Interviewer: What surface does this binder cover?

Designer: A stretch of helices and loops on a gamma-glutamylcyclotransferase family protein from Chloroflexales, where hydrophobic side chains lie beside an acidic patch. The binder is an 82-residue helical miniprotein. Its structures and binding effects, however plausible, are computed rather than measured.

Interviewer: The target sequence is: MRPFFVYGTLKRGQTNYARFLAGHTVSETRAWLSAAALYTAGPYPFLVRAADLVPQNATVFGELIDVHPARYQHILALLDELEDYVPGRADNLYERVELPVQTVDGTRSAWVYVAGAAVEAAIRRGELRLIERGEW

The starting binder is: GLIKKRRERKDKKAERLSKELKEVDKAAEEIVKEVTKEKEGKEAFEKAKERLKEYIEKKGFVSGKVFMAVLSEIVAYALERN

Here is the predicted structure of the unmutated complex.
Amino acid sequence: MRPFFVYGTLKRGQTNYARFLAGHTVSETRAWLSAAALYTAGPYPFLVRAADLVPQNATVFGELIDVHPARYQHILALLDELEDYVPGRADNLYERVELPVQTVDGTRSAWVYVAGAAVEAAIRRGELRLIERGEW
Amino acid sequence: GLIKKRRERKDKKAERLSKELKEVDKAAEEIVKEVTKEKEGKEAFEKAKERLKEYIEKKGFVSGKVFMAVLSEIVAYALERN
């Protein structure tokens, strides 16, 4: 089992946490990802790691969500559905990847939904705006 | 644009998925409660899975494939909490 690093609508106090995570978590821990930035075109952020899209010293702030073991596979399937992620599909808006994420107590390997190639291309075309603080 | 259009569909999907999830979880809880009156262990688990599968198929949920992919986990969780 692996925690989820969330940085948008799945954070505590956000709409999709209430819909899908509330009551099914073991913990929610403040966390961050270095050398990453957030972009948006509206009500959802996209996390990017491509060096040309990430300002110097940019950091994304969010939470590590540990889910109950009995709910893990169900939550994983629900979040993939929510993010419209299909393994191997070329036009995913989000890709689910494993990344080392930092907390005050050290680094943890986590699932992260990062911007897919189509979104990165849209950013390069100027269609999304940078979230300067790296926090949604 | 394409990102805006896909974003709008995602918001509608999130709301529908949440609604369907509540219906499925409630059905699983009710099924497990009934099945465990007469069965236990693996027999209860398999019977509850069969009944929940039939329920999902009959309802025709848009997200039905997601629920079918994790059918065992849904039932196991409902059994654990029963």

Binder Lys10, in helix 1, forms a salt bridge with target Glu83, while binder Glu73, in helix 3, rests against target Gln73. Would Lys10 to Gln with Glu73 to Met loosen the grip?

Designer: Yes, the predicted grip loosens. Gln10 hydrogen-bonds to the backbone of target Leu82, and Met73 makes little contact. The lost salt bridge may matter, though neither substitution is isolated.

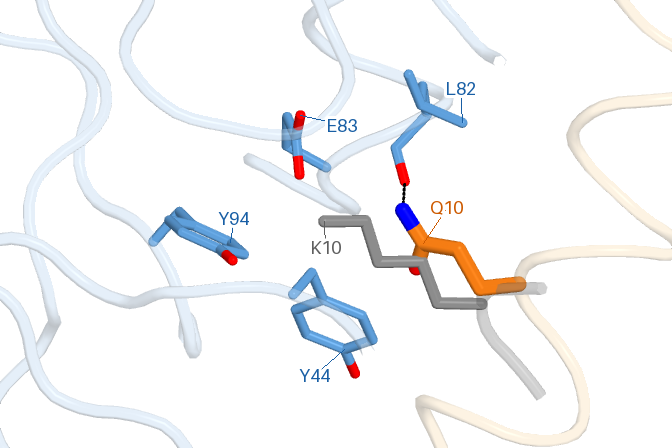
Lys10 to Gln near target Glu83 and Tyr94, with the old side chain gray, the new orange and target residues blue. Throughout, dashed lines are the polar contacts of just the one model drawn; the text follows the consensus of the predictions, so the two can differ.

Interviewer: Leu17, in helix 1, nestles among target Phe20, Leu78, Glu81 and Leu82. Is binding better with Leu17 to Phe?

Designer: No, it is predicted to be far worse. The ring keeps the other neighbors but loses target Leu82, suggesting that this hydrophobic patch is selective about shape.

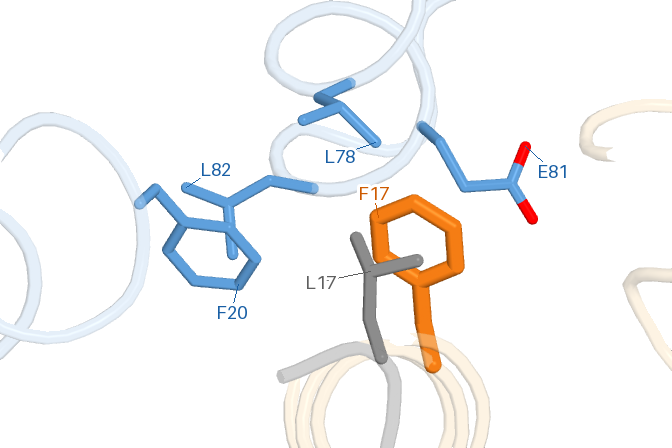
Leu17 to Phe among target Phe20, Leu78, Glu81 and Leu82.

Interviewer: Tyr77, in helix 3, lies against target His24 and Arg71. Does Tyr77 to Glu weaken binding?

Designer: No, predicted binding looks unaffected. A salt bridge to target Arg71 may offset the lost histidine contact. The starting design remains the running best.

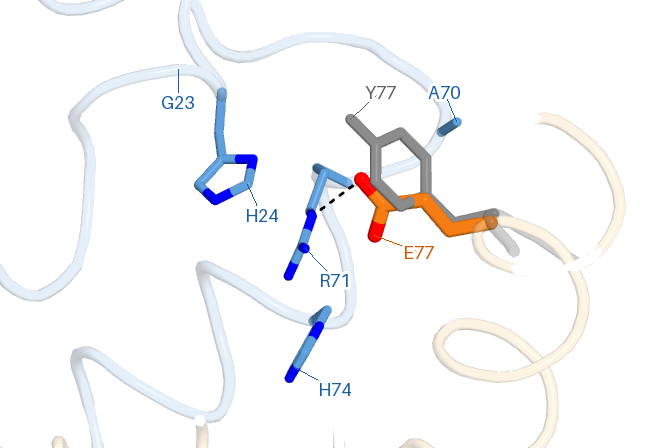
Tyr77 to Glu near target His24 and Arg71.

Interviewer: Asp11, in helix 1, hydrogen-bonds to target Tyr44, and binder Glu73 meets target Gln73. Which way, if any, would Asp11 to Ser with Glu73 to Gln move binding?

Designer: Upward, in the prediction, making this the running best. Ser11 only grazes the target, while binder Gln73 gains backbone hydrogen bonds with target Arg71 and His74. A neutral amide may suit that helix, but either substitution could be responsible.

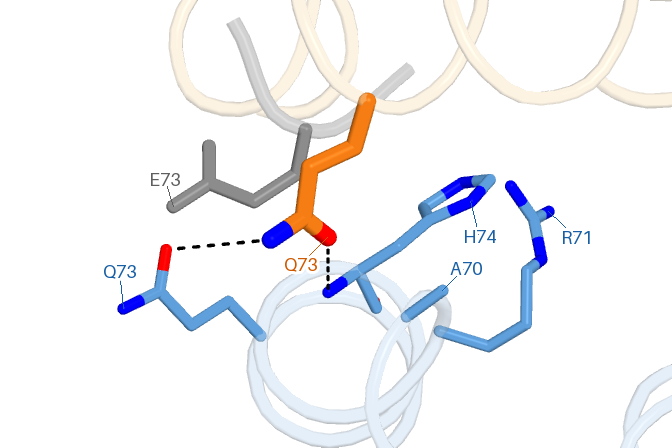
Glu73 to Gln near target Arg71, Gln73 and His74.

Interviewer: Glu15, in helix 1, brushes target Arg19, and Ile74, in helix 3, leans on target His74. Would you keep or drop Glu15 to Phe with Ile74 to Arg?

Designer: Drop it; predicted binding suffers greatly. No reliable bound arrangement emerges, so contacts cannot explain why.

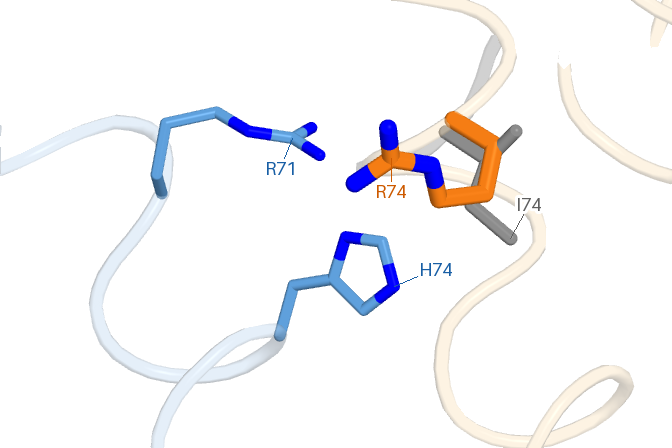
Ile74 to Arg, overlaid on the earlier pose, near target Arg71 and His74.

Interviewer: The binder's loop residue Ser63 skims target Glu81, and its Gln73 has those backbone bonds. Would Ser63 to Asn with Gln73 to Met lose grip?

Designer: Yes, the modelled grip loosens sharply. Asn63 has no stable partner, and Met73 touches target Ala70 and Arg71 without hydrogen bonding. Losing the amide plausibly contributes.

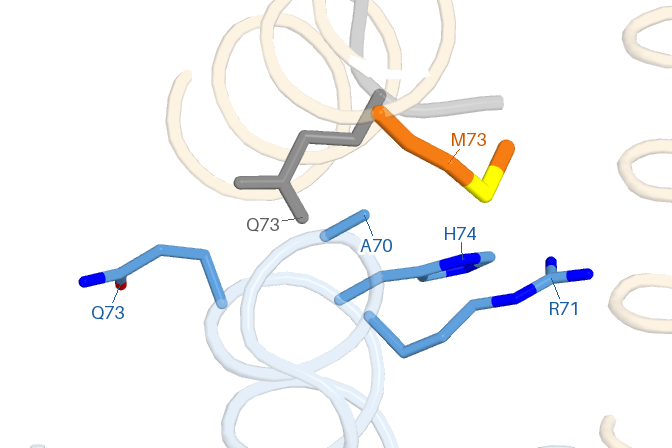
Gln73 to Met near target Ala70, Arg71 and His74.

Interviewer: Lys13, in helix 1, bonds to target Glu81's backbone and pairs with target Asp84. Val66, in helix 3, contacts target Ala77 and Glu81. Does Lys13 to Gln with Val66 to Arg bind better?

Designer: No, far worse by prediction. Arg66 gains a salt bridge to target Glu81, but Gln13 disengages. Positive charge elsewhere may be no replacement for the lysine, or arginine may fit poorly.

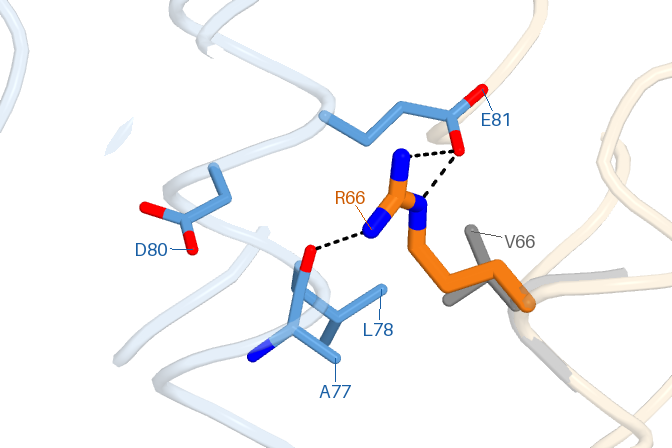
Val66 to Arg near target Ala77 and Glu81.

Interviewer: Ile3, early in helix 1, touches target Ala118, Val119 and Ala122, while Lys13 holds the acidic patch. Does Ile3 to Gly with Lys13 to Ala weaken binding?

Designer: Yes, severely in the prediction, with no dependable placement. Stripping away both hydrophobic and charged contacts is a likely cause.

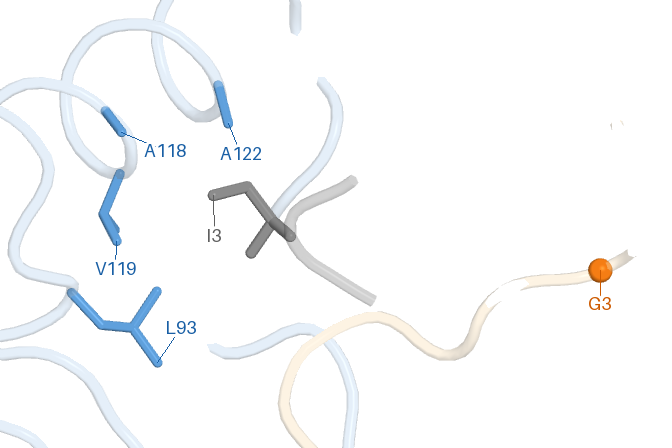
Ile3 to Gly, overlaid on the earlier pose, near target Ala118, Val119 and Ala122.

Interviewer: Ala14, in helix 1, lightly touches target Asn16, Arg19, Phe20 and Leu82, beside binder Leu17 in the hydrophobic patch. Where would Ala14 to Ile with Leu17 to Gln move binding?

Designer: Steeply downward, as computed, leaving the pose uncertain. Crowding at position 14 or a polar group among greasy neighbors could each do harm.

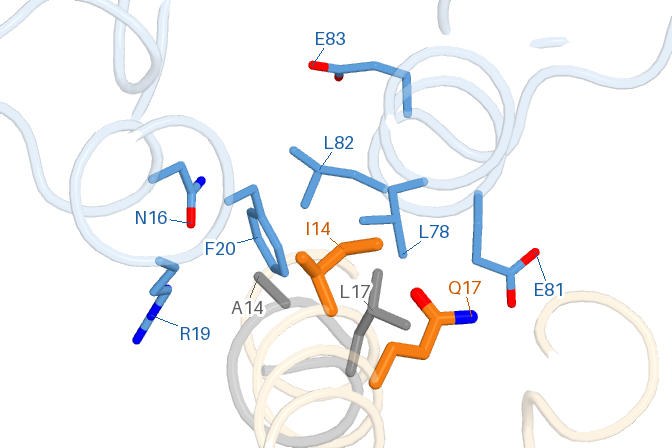
Leu17 to Gln and Ala14 to Ile, overlaid on the earlier pose, near target Phe20 and Leu82.

Interviewer: Binder Ala14 and Glu15 both graze target Arg19. Keep or drop Ala14 to Val with Glu15 to Met?

Designer: Drop it; expected binding suffers badly, again without a trustworthy pose. Perhaps position 14 lacks room for branching, though the glutamate may also matter.

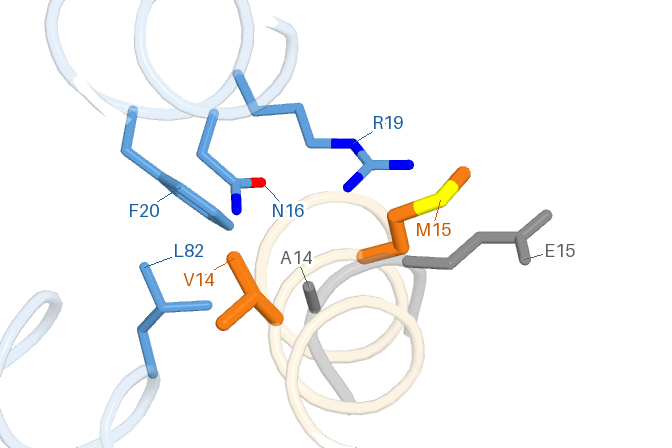
Ala14 to Val and Glu15 to Met, overlaid on the earlier pose, near target Arg19 and Phe20.

Interviewer: Would Ser63 to Gly, at that faint loop contact with target Glu81, cost any grip?

Designer: No, the predicted grip stays about the same. Gly63 makes no lasting contact, suggesting the serine contributes little in this design. The running best keeps Ser63.

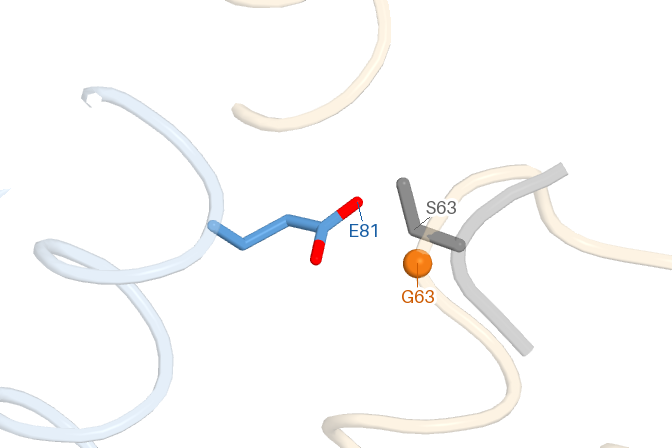
Ser63 to Gly near target Glu81.

Interviewer: Binder Lys13 engages target Glu81 and Asp84, and Val70, in helix 3, touches target His74. Is binding better with Lys13 to Ala and Val70 to Ile?

Designer: No, it is computed to be far worse, with no convincing pose. Each mutant lacking Lys13 fares badly, which implicates the lysine without isolating it.

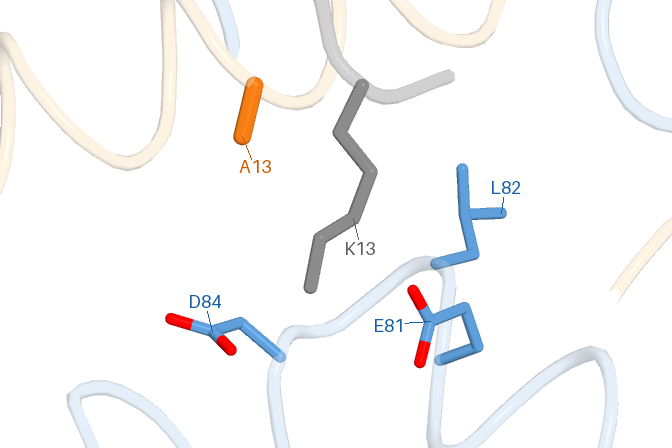
Lys13 to Ala near target Glu81, Leu82 and Asp84.

Interviewer: Binder Gln73 hydrogen-bonds with target Arg71 and His74. Does Gln73 to Trp alone weaken binding?

Designer: Yes, the predicted loss is large. Trp73 merely rests on target Gln73. This site apparently rewards hydrogen bonding over bulk.

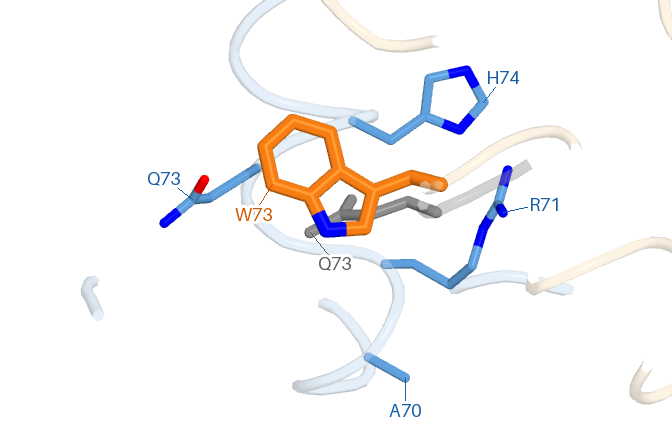
Gln73 to Trp near target Arg71, Gln73 and His74.

Interviewer: Binder Ala14 sits lightly against target Asn16 and Arg19, while Lys58, in helix 2, has no regular contact. Which way would Ala14 to Ser with Lys58 to Glu move binding?

Designer: Downward, by prediction. Ser14 hydrogen-bonds to both neighbors, but binder Lys10 loses packing against target Glu83 and Tyr94. New bonds may not repay that disturbance, and the charge reversal could contribute too.

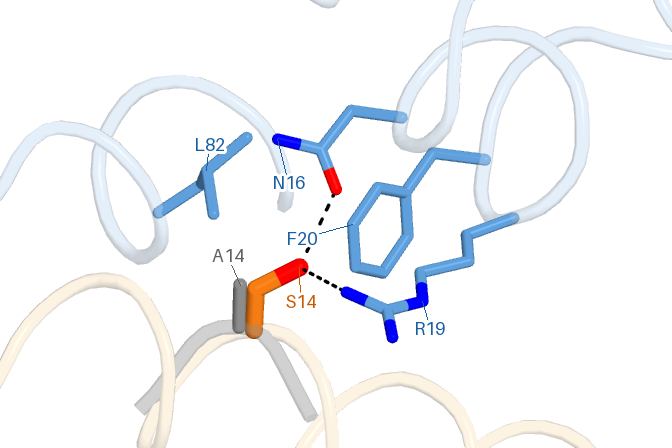
Ala14 to Ser near target Asn16 and Arg19.

Interviewer: Arg7, in helix 1, contacts target Ala41, Tyr44 and Phe46. Would you keep or drop Arg7 to Tyr?

Designer: Keep it; predicted binding improves, and it becomes the running best. Tyr7 retains those partners, hydrogen-bonds to target Thr40 and also covers target Gly42 and Pro43. A flat ring with a polar tip seems to complement this loop.

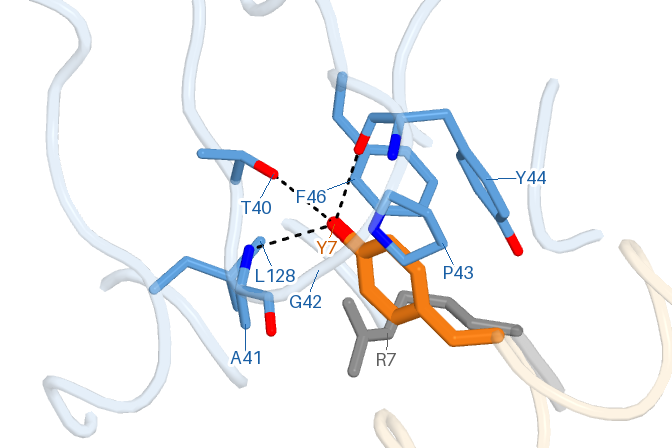
Arg7 to Tyr near target Thr40, Pro43, Tyr44 and Phe46.

Interviewer: Next to Tyr7 on that loop, binder Arg6 bonds to target Tyr44 and Asp91 and touches target Leu93. Would Arg6 to Val with Tyr7 to Asp loosen the grip?

Designer: No, the modelled grip holds about level. Val6 keeps target Leu93, and Asp7 keeps target Pro43 and Tyr44. Binder Ile3 gains target Ala41, Phe46 and Leu128, perhaps compensating for the lost bonds. The running best retains Arg6 and Tyr7.

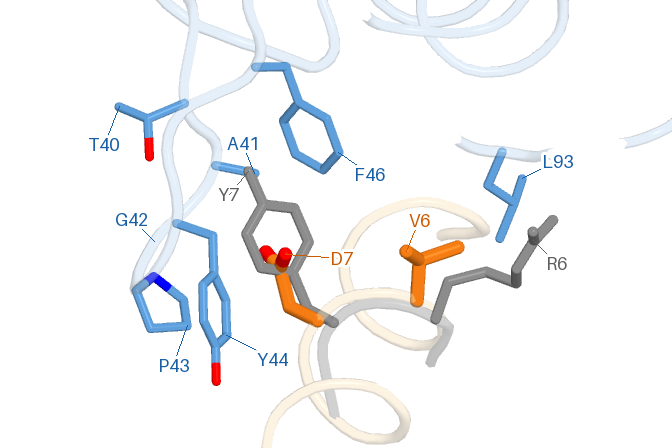
Tyr7 to Asp and Arg6 to Val near target Pro43, Tyr44 and Leu93.

Interviewer: Ser18, in helix 1, meets target Arg19 and Phe20, and binder Tyr77 meets target His24 and Arg71. Does Ser18 to Tyr with Tyr77 to Gln bind better?

Designer: No, predicted binding is about the same, so neither is carried forward. Tyr18 keeps the same partners, while Gln77 makes only glancing contact. Both positions seem tolerant.

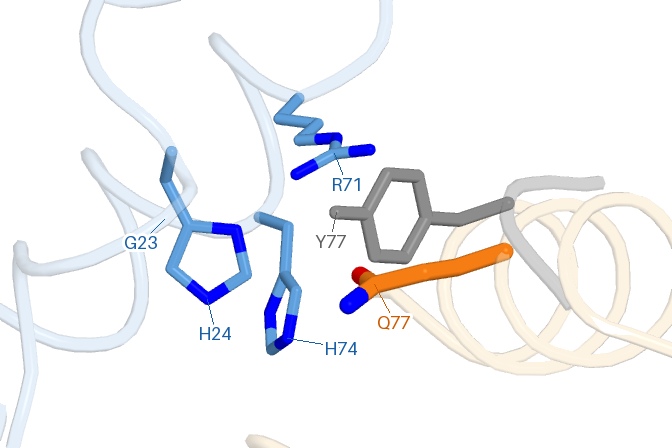
Tyr77 to Gln near target His24, Arg71 and His74.

Interviewer: Binder Lys10 lies against target Tyr44 and Tyr94 and pairs with target Glu83. Does Lys10 to Trp weaken binding?

Designer: Yes, it is expected to. Trp10 reaches target Thr9, Asn16, Tyr44 and Leu82, but that packing apparently cannot replace the salt bridge, which glutamine also lacks.

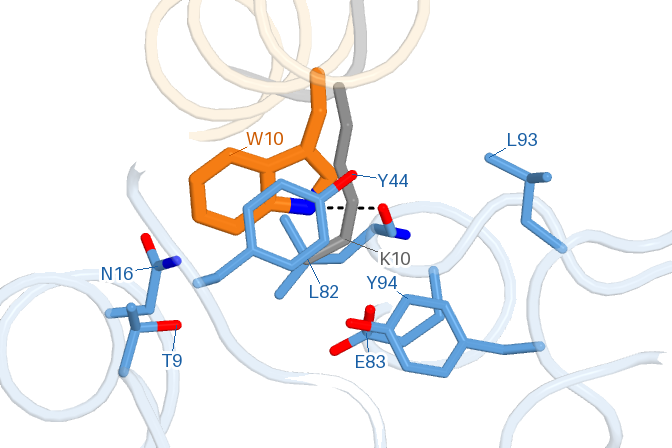
Lys10 to Trp near target Tyr44, Leu82, Glu83 and Tyr94.

Interviewer: The binder's Glu23, in helix 1, and Val62, in a loop, have no persistent target contacts. Where, if anywhere, would Glu23 to Ala with Val62 to Ala move binding?

Designer: Upward in the prediction, giving a new running best. Neither alanine engages the target. Binder Ser63 now settles against target Glu81, but the contacts do not really explain the gain.

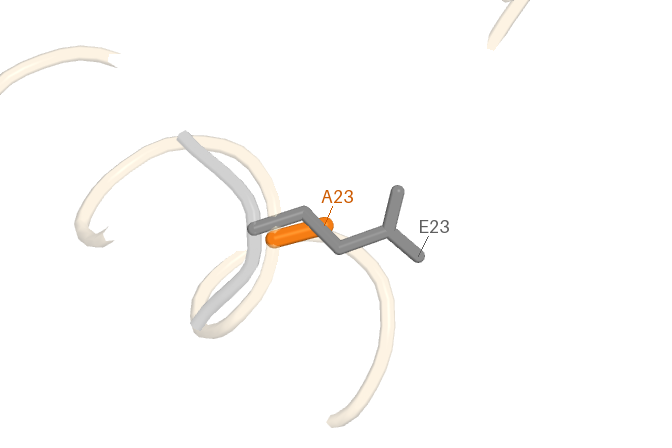
Glu23 to Ala, with no target residue close enough to draw.

Interviewer: Which design is best overall?

Designer: That one, predicted to bind far better than the start. It carries Arg7 to Tyr, Asp11 to Ser, Glu23 to Ala, Val62 to Ala and Glu73 to Gln, and its interface is modelled with confidence.

Its sequence is: GLIKKRYERKSKKAERLSKELKAVDKAAEEIVKEVTKEKEGKEAFEKAKERLKEYIEKKGFASGKVFMAVLSQIVAYALERN

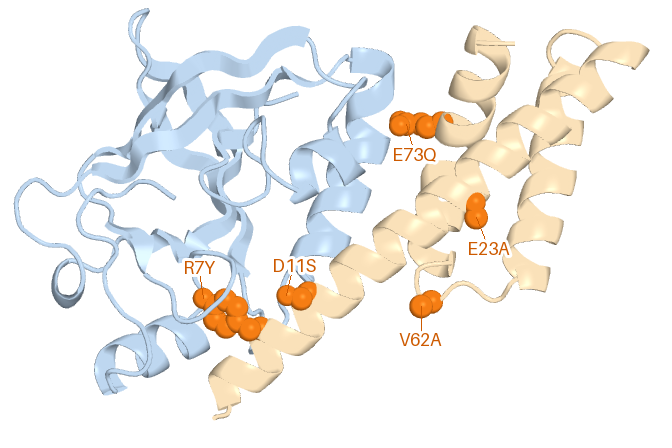
The final complex, with the target pale blue, the binder pale orange and side chains differing from the start as orange spheres.

Interviewer: What does this target want from a binder?

Designer: Along helix 1, the predictions favor tyrosine at 7 against the target loop, lysines at 10 and 13 facing the acidic patch, and leucine at 17 in the hydrophobic patch. Aspartate can serve at 7, at least alongside valine at 6. On helix 3, they favor a hydrogen-bonding glutamine at 73, with Val66, Val70 and Ile74 supplying packing. Positions 18 and 77 appear more forgiving.

They discourage removing either lysine, putting phenylalanine or a polar residue at 17, placing hydrophobic bulk at 73, and enlarging Ala14. The evidence for Lys13, for Ala14 and against polarity at 17 is less certain, since it comes only from paired substitutions.